# Editing a nanobody against an Elysia thioredoxin domain-containing protein

The target was a thioredoxin domain-containing protein from Elysia.

Target sequence: MPGYVLAALAPWLKSLAALSTATLHRGWGENIEWHSFNDAMKKAASENKHIMVIIHVMTCPACISNKYWFSRSKAIAELSQHFVMVNAQPSEIPRVIKELAPDGHYVPRILFMTPNGRVLRGVGTGHPEYNYVYMDEHQLVRNMKNLATRGAR

Starting nanobody, numbered sequentially along the chain: QVQLVESGGGLVQPGGSLRLSCAASGFTISTYDMGWYRQAPGKQRELVARFLSSGSTDYADSVKGRFTISGDNAKNTVYLQMNSLKPEDTAVYYCNAMRTLDFLGGIEIDYWGQGTQVTVSS

Predicted structure:
Amino acid sequence: MPGYVLAALAPWLKSLAALSTATLHRGWGENIEWHSFNDAMKKAASENKHIMVIIHVMTCPACISNKYWFSRSKAIAELSQHFVMVNAQPSEIPRVIKELAPDGHYVPRILFMTPNGRVLRGVGTGHPEYNYVYMDEHQLVRNMKNLATRGAR
Amino acid sequence: QVQLVESGGGLVQPGGSLRLSCAASGFTISTYDMGWYRQAPGKQRELVARFLSSGSTDYADSVKGRFTISGDNAKNTVYLQMNSLKPEDTAVYYCNAMRTLDFLGGIEIDYWGQGTQVTVSS
């Protein structure tokens, strides 16, 4: 009896510990490796990867809707391996945020950056005023696939 | 062009008072939720006071009874009256404007000022 109880506790305790150390996901997907903005900039440069930055506010209705389909997409989770993934609130982004607001200061915004930190302004939805708001995974997955196959510069 | 410009910060003794101003341009403050946030070195930015477009106000517990947020629609300006200042109130104070739009799933417009330093020391 003691051996079974100890073994059962150990596996689920490790699962809970792993879940608690992944607090940076903020509901955007537990299967994705999330980084702070500053750590992502260093990692992207060293690994020559594009960065995906999700700028959001936890209470924003469109952000909550985005979390719903984003976190449930297996395609996004698989494609995320080709990127350095970031989700951040506006206050967590350094003062150079102007490059991350190419068409305005709205949330959510999903932006892509080169490994050197250049924002890819042309990668969005094509909306004339809110180019970086996605309504579902279709166009986001397409944009991620295109960047994953182009290689980082 | 939207701008939020904070002013009125400075050095003050404990127990003193300051009045911060946030002048808005490019939008009308009455349709936005206006707020003051502060950030001390090495700490996260925290809410101080909000003036909702509904007319309601909200305050952090640490400033209740000492700070008052108010708006002047004619001047398109929001104020933070800070009384009974303490060394713990030392921070950069930021003005924020926020509005939820009723399309694209309810996106939020979120503007920030550059901040004004408040230092409370003897």

All structures and binding outcomes here were computed, and none was checked by experiment.

## Mutant 1: G106Y

G106Y was predicted to impair binding severely relative to the starting design, which served as the baseline. Gly106, in the nanobody's CDR3 loop, had formed a backbone-to-backbone hydrogen bond with Ala62 in a target helix. With tyrosine there, the complex could not be modelled reliably. Glycine lets a backbone approach its partner very closely, so an aromatic ring may simply have had nowhere to go.

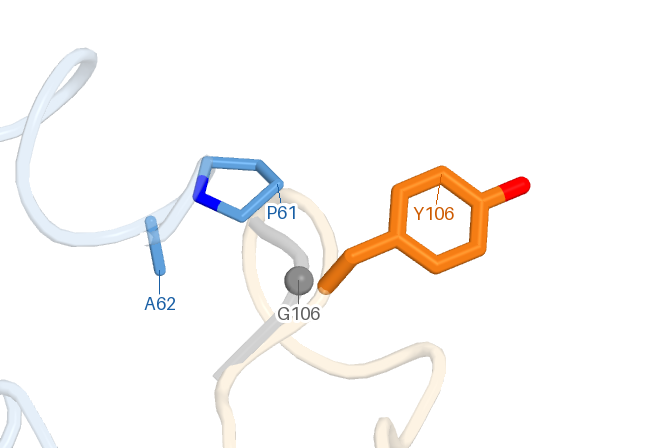
G106Y beside target Pro61 and Ala62, with the old side chain in gray, the new one in orange and target residues in blue. Dashes in these pictures mark polar contacts in a single prediction; only those that persist from model to model count as bonds in the text.

## Mutant 2: G106K

Predicted affinity also decreased sharply with G106K. Lysine is slimmer and more flexible than tyrosine, yet no dependable binding arrangement replaced the one in which the nanobody's glycine bonded to target Ala62. The trouble therefore seemed to extend beyond rigid rings.

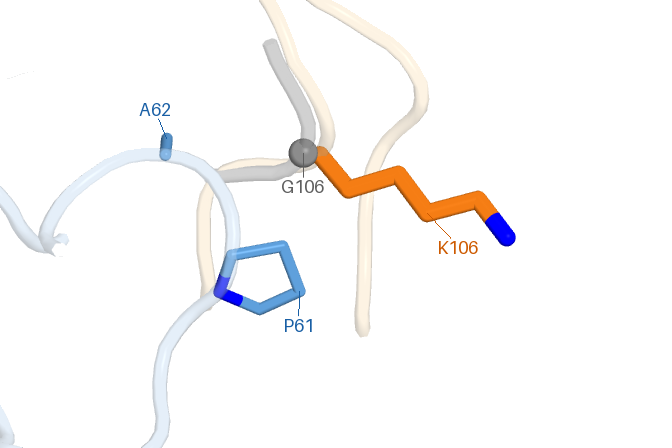
G106K with target Pro61 and Ala62.

## Mutant 3: Y111G

Y111G caused a large decrease in predicted affinity. Tyr111, at the end of CDR3, had rested against His105 on a target strand, and the glycine mutant could not be placed on the target with any certainty. The edit removed the ring and made the backbone more flexible, so a loss of support for the loop could have mattered as much as the lost contact.

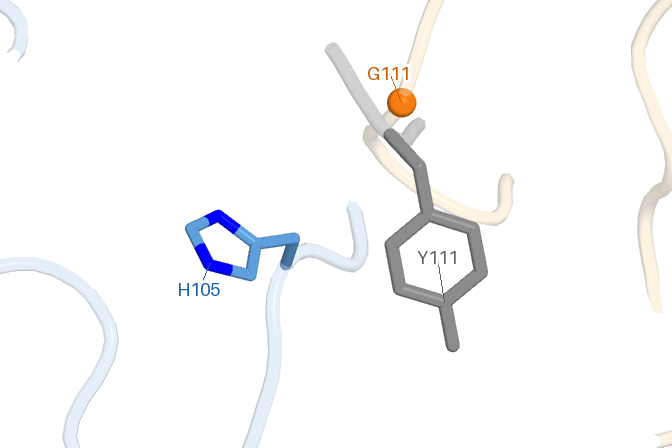
Y111G with target His105.

## Mutant 4: G106S

G106S was predicted to impair binding heavily. Even small, polar serine left the binding geometry unresolved, where glycine had hydrogen bonded to target Ala62. Since three quite different side chains had fared alike, the likeliest reading was that nanobody position 106 had no spare room, or needed backbone angles that only glycine adopts easily.

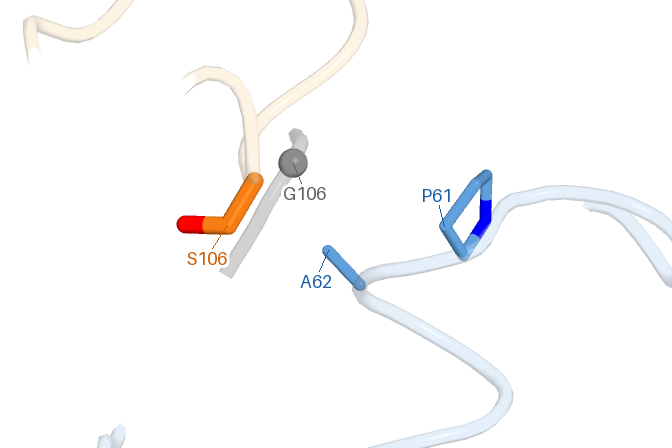
G106S with target Pro61 and Ala62.

## Mutant 5: G105L

With G105L, predicted affinity decreased. The nanobody's Gly105, like its CDR3 neighbour, had made a backbone hydrogen bond to target Ala62, and the leucine mutant gave no trustworthy model of the complex. Target Tyr130 and Met135 lay nearby and might have suited a hydrophobic partner, but any such benefit was apparently outweighed by crowding or a change in loop shape.

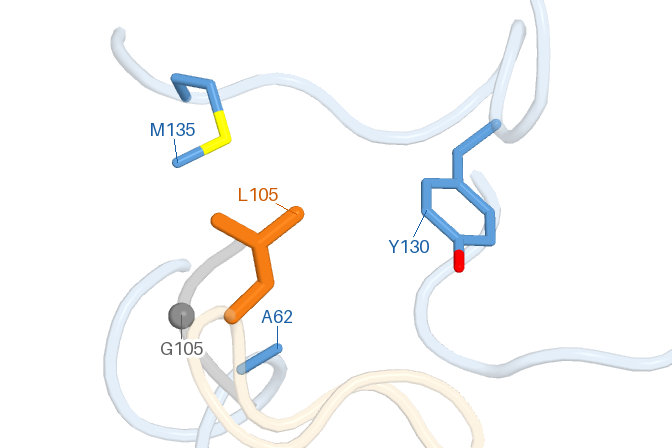
G105L with target Ala62, Tyr130 and Met135.

## Mutant 6: M98S

M98S left predicted affinity essentially unchanged. Although position 98 belonged to CDR3, neither methionine nor serine made a persistent contact with the target, which probably explained why a much smaller, more polar side chain mattered so little. The edit was not carried forward.

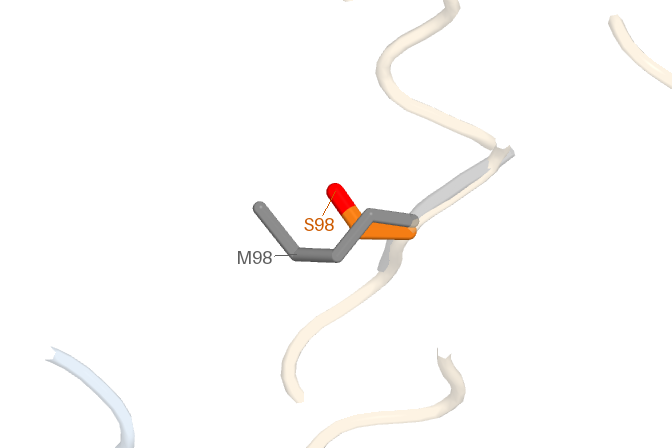
M98S, with no target residue close enough to be drawn.

## Mutant 7: F103P

A steep decrease in predicted affinity followed F103P. Phe103 in CDR3 had lain against Tyr130 in a target loop, a natural pairing of aromatic side chains. With proline, the nanobody's position on the target became uncertain. Proline both removes the aromatic surface and restricts the backbone, and this mutant could not separate the two effects.

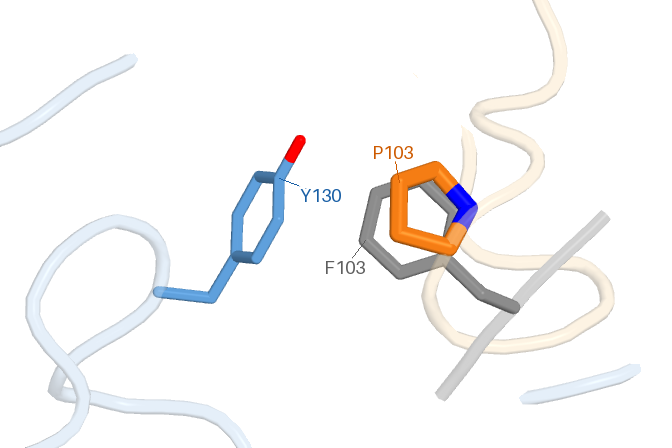
F103P with target Tyr130.

## Mutant 8: G105M

G105M was predicted to impair binding. Methionine is unbranched and adapts to awkward spaces more readily than leucine, but it too yielded no reliable complex in place of the one with the glycine bonded to target Ala62. A more pliable hydrophobic side chain did not seem to be enough for this part of CDR3.

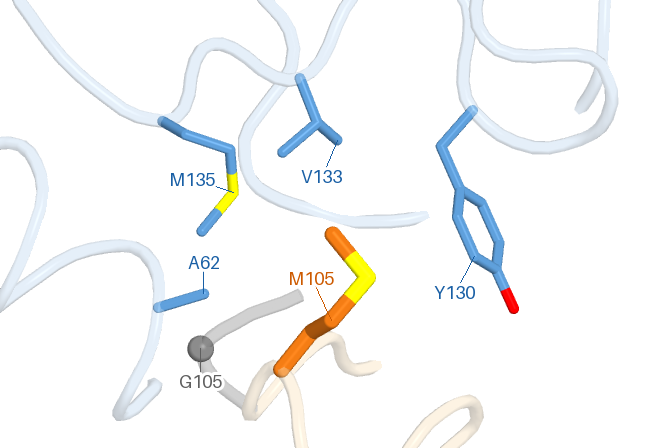
G105M with target Ala62, Tyr130, Val133 and Met135.

## Mutant 9: G105K

Predicted affinity decreased greatly with G105K, more than with either hydrophobic replacement. Again the arrangement that joined the nanobody's Gly105 to target Ala62 gave way to an uncertain model. All three results fitted a need for glycine's small size or backbone freedom, and lysine may have paid an extra price for bringing a charge near a largely nonpolar patch.

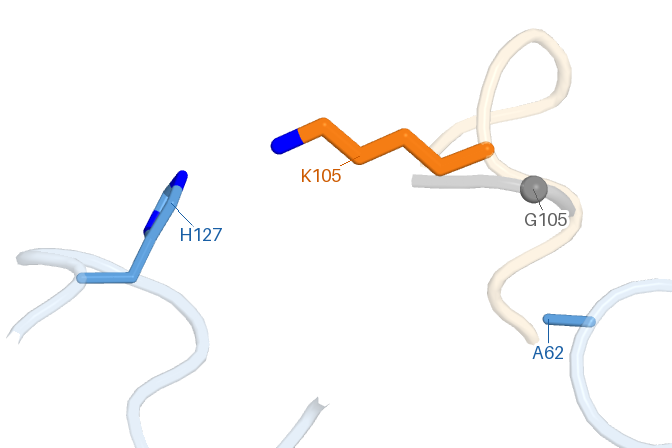
G105K with target Ala62 and His127.

## Mutant 10: D110Y

D110Y was predicted to improve binding, and this mutant became the new baseline. Asp110, late in CDR3, had engaged the target only through a backbone hydrogen bond with His105. Tyrosine kept that bond, nestled against target Pro90, His105 and Tyr106, and added a hydrogen bond to target Arg109. The site plausibly suited a broad ring with a polar tip, able to cover the nearby rings while also reaching the arginine.

Elsewhere, the nanobody's Glu108 lost its packing against target Val107, and its Tyr111 no longer leaned on target His105. That last contact was thus dispensable here, hinting that the earlier Y111G result had involved loop support too.

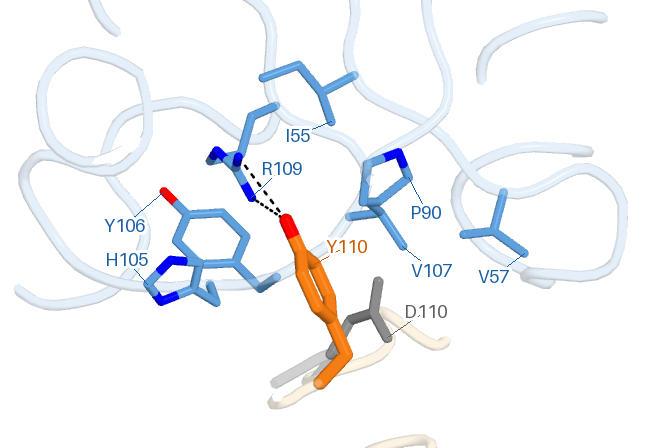
D110Y with surrounding target residues, including Pro90, His105, Tyr106 and Arg109.

## Mutant 11: E108V

Adding E108V increased predicted affinity further, making D110Y/E108V the baseline. Glu108 in CDR3 had touched target Cys60 and formed a backbone hydrogen bond with target Val107. Valine preserved both interactions and restored the packing against Val107.

A compact hydrophobic side chain probably matched these nonpolar neighbours better than a carboxylate, which is costly to shield from water. Valine also favors an extended backbone, which may have helped CDR3 pair with the target strand.

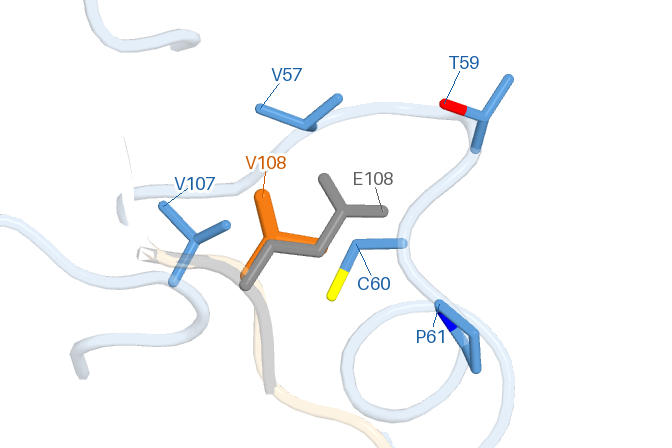
E108V with target Val57, Thr59, Cys60, Pro61 and Val107.

## Mutant 12: Y110H

Y110H was predicted to impair binding markedly compared with the D110Y/E108V baseline. Histidine retained tyrosine's contacts with target Pro90, His105 and Tyr106, along with the hydrogen bonds to His105 and Arg109, and it also touched target Val107. The nanobody's Ile109 and Tyr111 gained contacts with target Tyr106 and His105, respectively, while framework residues Arg45 and Tyr94 stopped packing against target Arg95.

The local contacts did not explain so large a loss. The smaller, more polar ring may have filled the site less well, and the framework changes suggested a shift in how the nanobody sat.

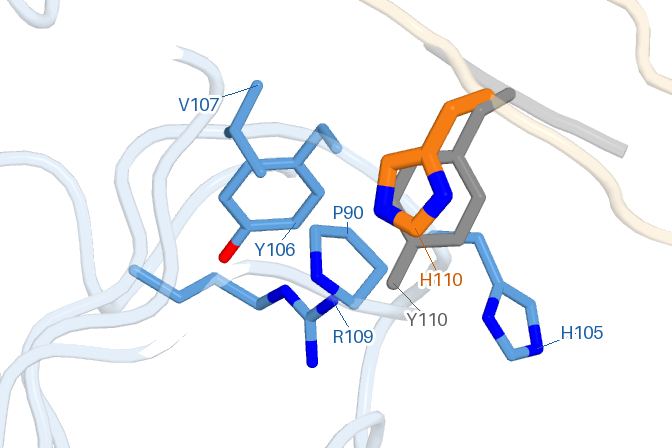
Y110H with target Pro90, His105, Tyr106, Val107 and Arg109.

## Mutant 13: Y110F

Y110F decreased predicted affinity, though less than the histidine edit had. Phenylalanine maintained the packing with target Pro90, His105 and Tyr106 and the backbone bond to His105, but the hydrogen bond to target Arg109 disappeared. The nanobody's Ile107 picked up a contact with target Pro108, and its Arg45 was no longer close to the like charge of target Arg95, but these changes did not compensate.

Because phenylalanine is tyrosine without the hydroxyl, that group appeared to contribute. The histidine mutant suggested that a bond to Arg109 was not sufficient without the larger ring.

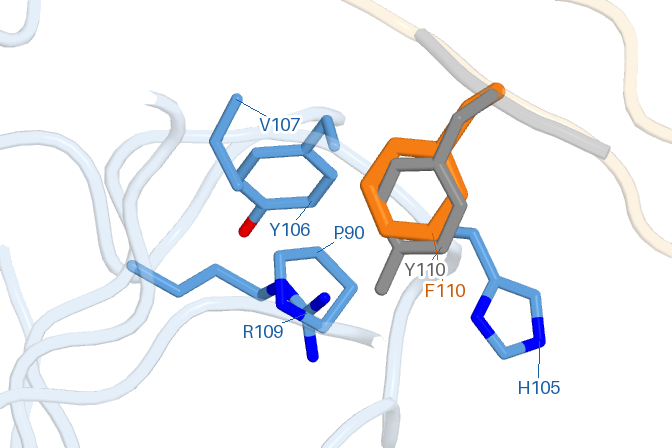
Y110F with target Pro90, His105, Tyr106, Val107 and Arg109.

## Mutant 14: Y110A

Y110A brought a large decrease in predicted affinity. Alanine kept only the backbone bond to target His105, giving up all of tyrosine's packing and its bond to Arg109. The nanobody's Tyr111 returned to target His105, while framework Arg45 and Tyr94 lost their packing with target Arg95, as they had with histidine. A full-sized ring at position 110 may therefore have helped seat the framework as well as filling its own site.

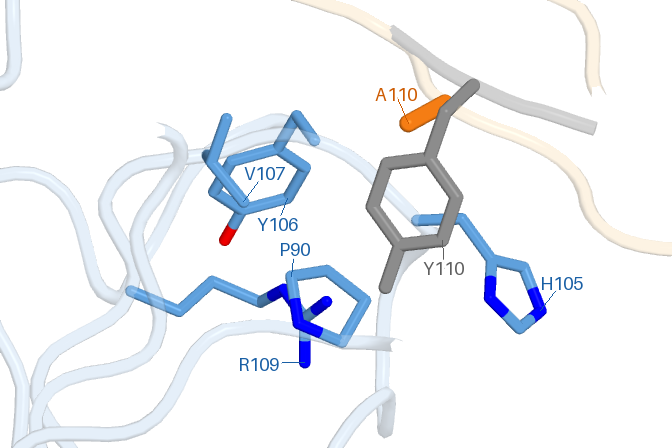
Y110A with target Pro90, His105, Tyr106, Val107 and Arg109.

## Mutant 15: I107L

I107L made no appreciable difference to predicted affinity. Ile107 in CDR3 had sat against target Tyr130 and Val133, whereas leucine kept Tyr130 and exchanged Val133 for target Tyr106. The two equally sized hydrophobic residues seemed to trade one contact for a comparable one, and the baseline retained isoleucine.

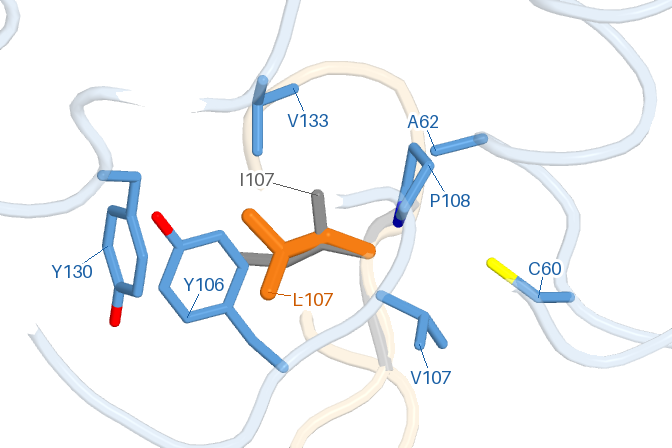
I107L with nearby target residues, including Tyr106, Tyr130 and Val133.

## The best design and the target's preferences

The best design was D110Y/E108V, with a confidently modelled interface and a much higher predicted affinity than the starting nanobody.

Final sequence: QVQLVESGGGLVQPGGSLRLSCAASGFTISTYDMGWYRQAPGKQRELVARFLSSGSTDYADSVKGRFTISGDNAKNTVYLQMNSLKPEDTAVYYCNAMRTLDFLGGIVIYYWGQGTQVTVSS

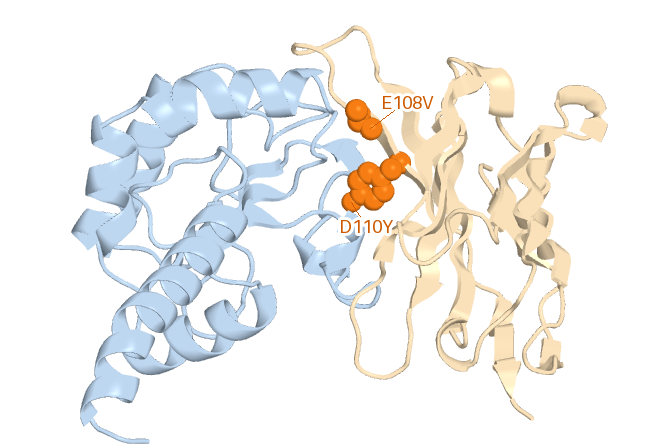
The whole final complex, with the target in pale blue, the nanobody in pale orange and the side chains changed by D110Y/E108V as orange spheres.

CDR3 carried most of the modelled interface, with framework Tyr37, Gln44, Arg45, Tyr94 and Trp112 adding contacts along the target stretch from Pro90 to Arg95. Those framework positions were never edited, so their preferences remained unknown. The same was true of the nanobody's Thr100, against target Pro61, and Leu104, against target His127, Tyr130 and Met135.

The predictions favored a CDR3 that hydrogen bonded through its backbone to target Ala62, His105 and Val107, with side chains matched to the surrounding surface. On the nanobody, that meant glycine at both 105 and 106, and hydrophobic valine over glutamate at 108, beside target Cys60 and Val107. At 110 they favored tyrosine, with its ring against target Pro90, His105 and Tyr106 and a hydrogen bond to Arg109. Either isoleucine or leucine served at 107, next to target Tyr130, and position 98 tolerated serine.

They argued against adding side chains to the glycine pair, replacing Phe103 with proline or Tyr111 with glycine, and shrinking Tyr110 or removing its hydroxyl.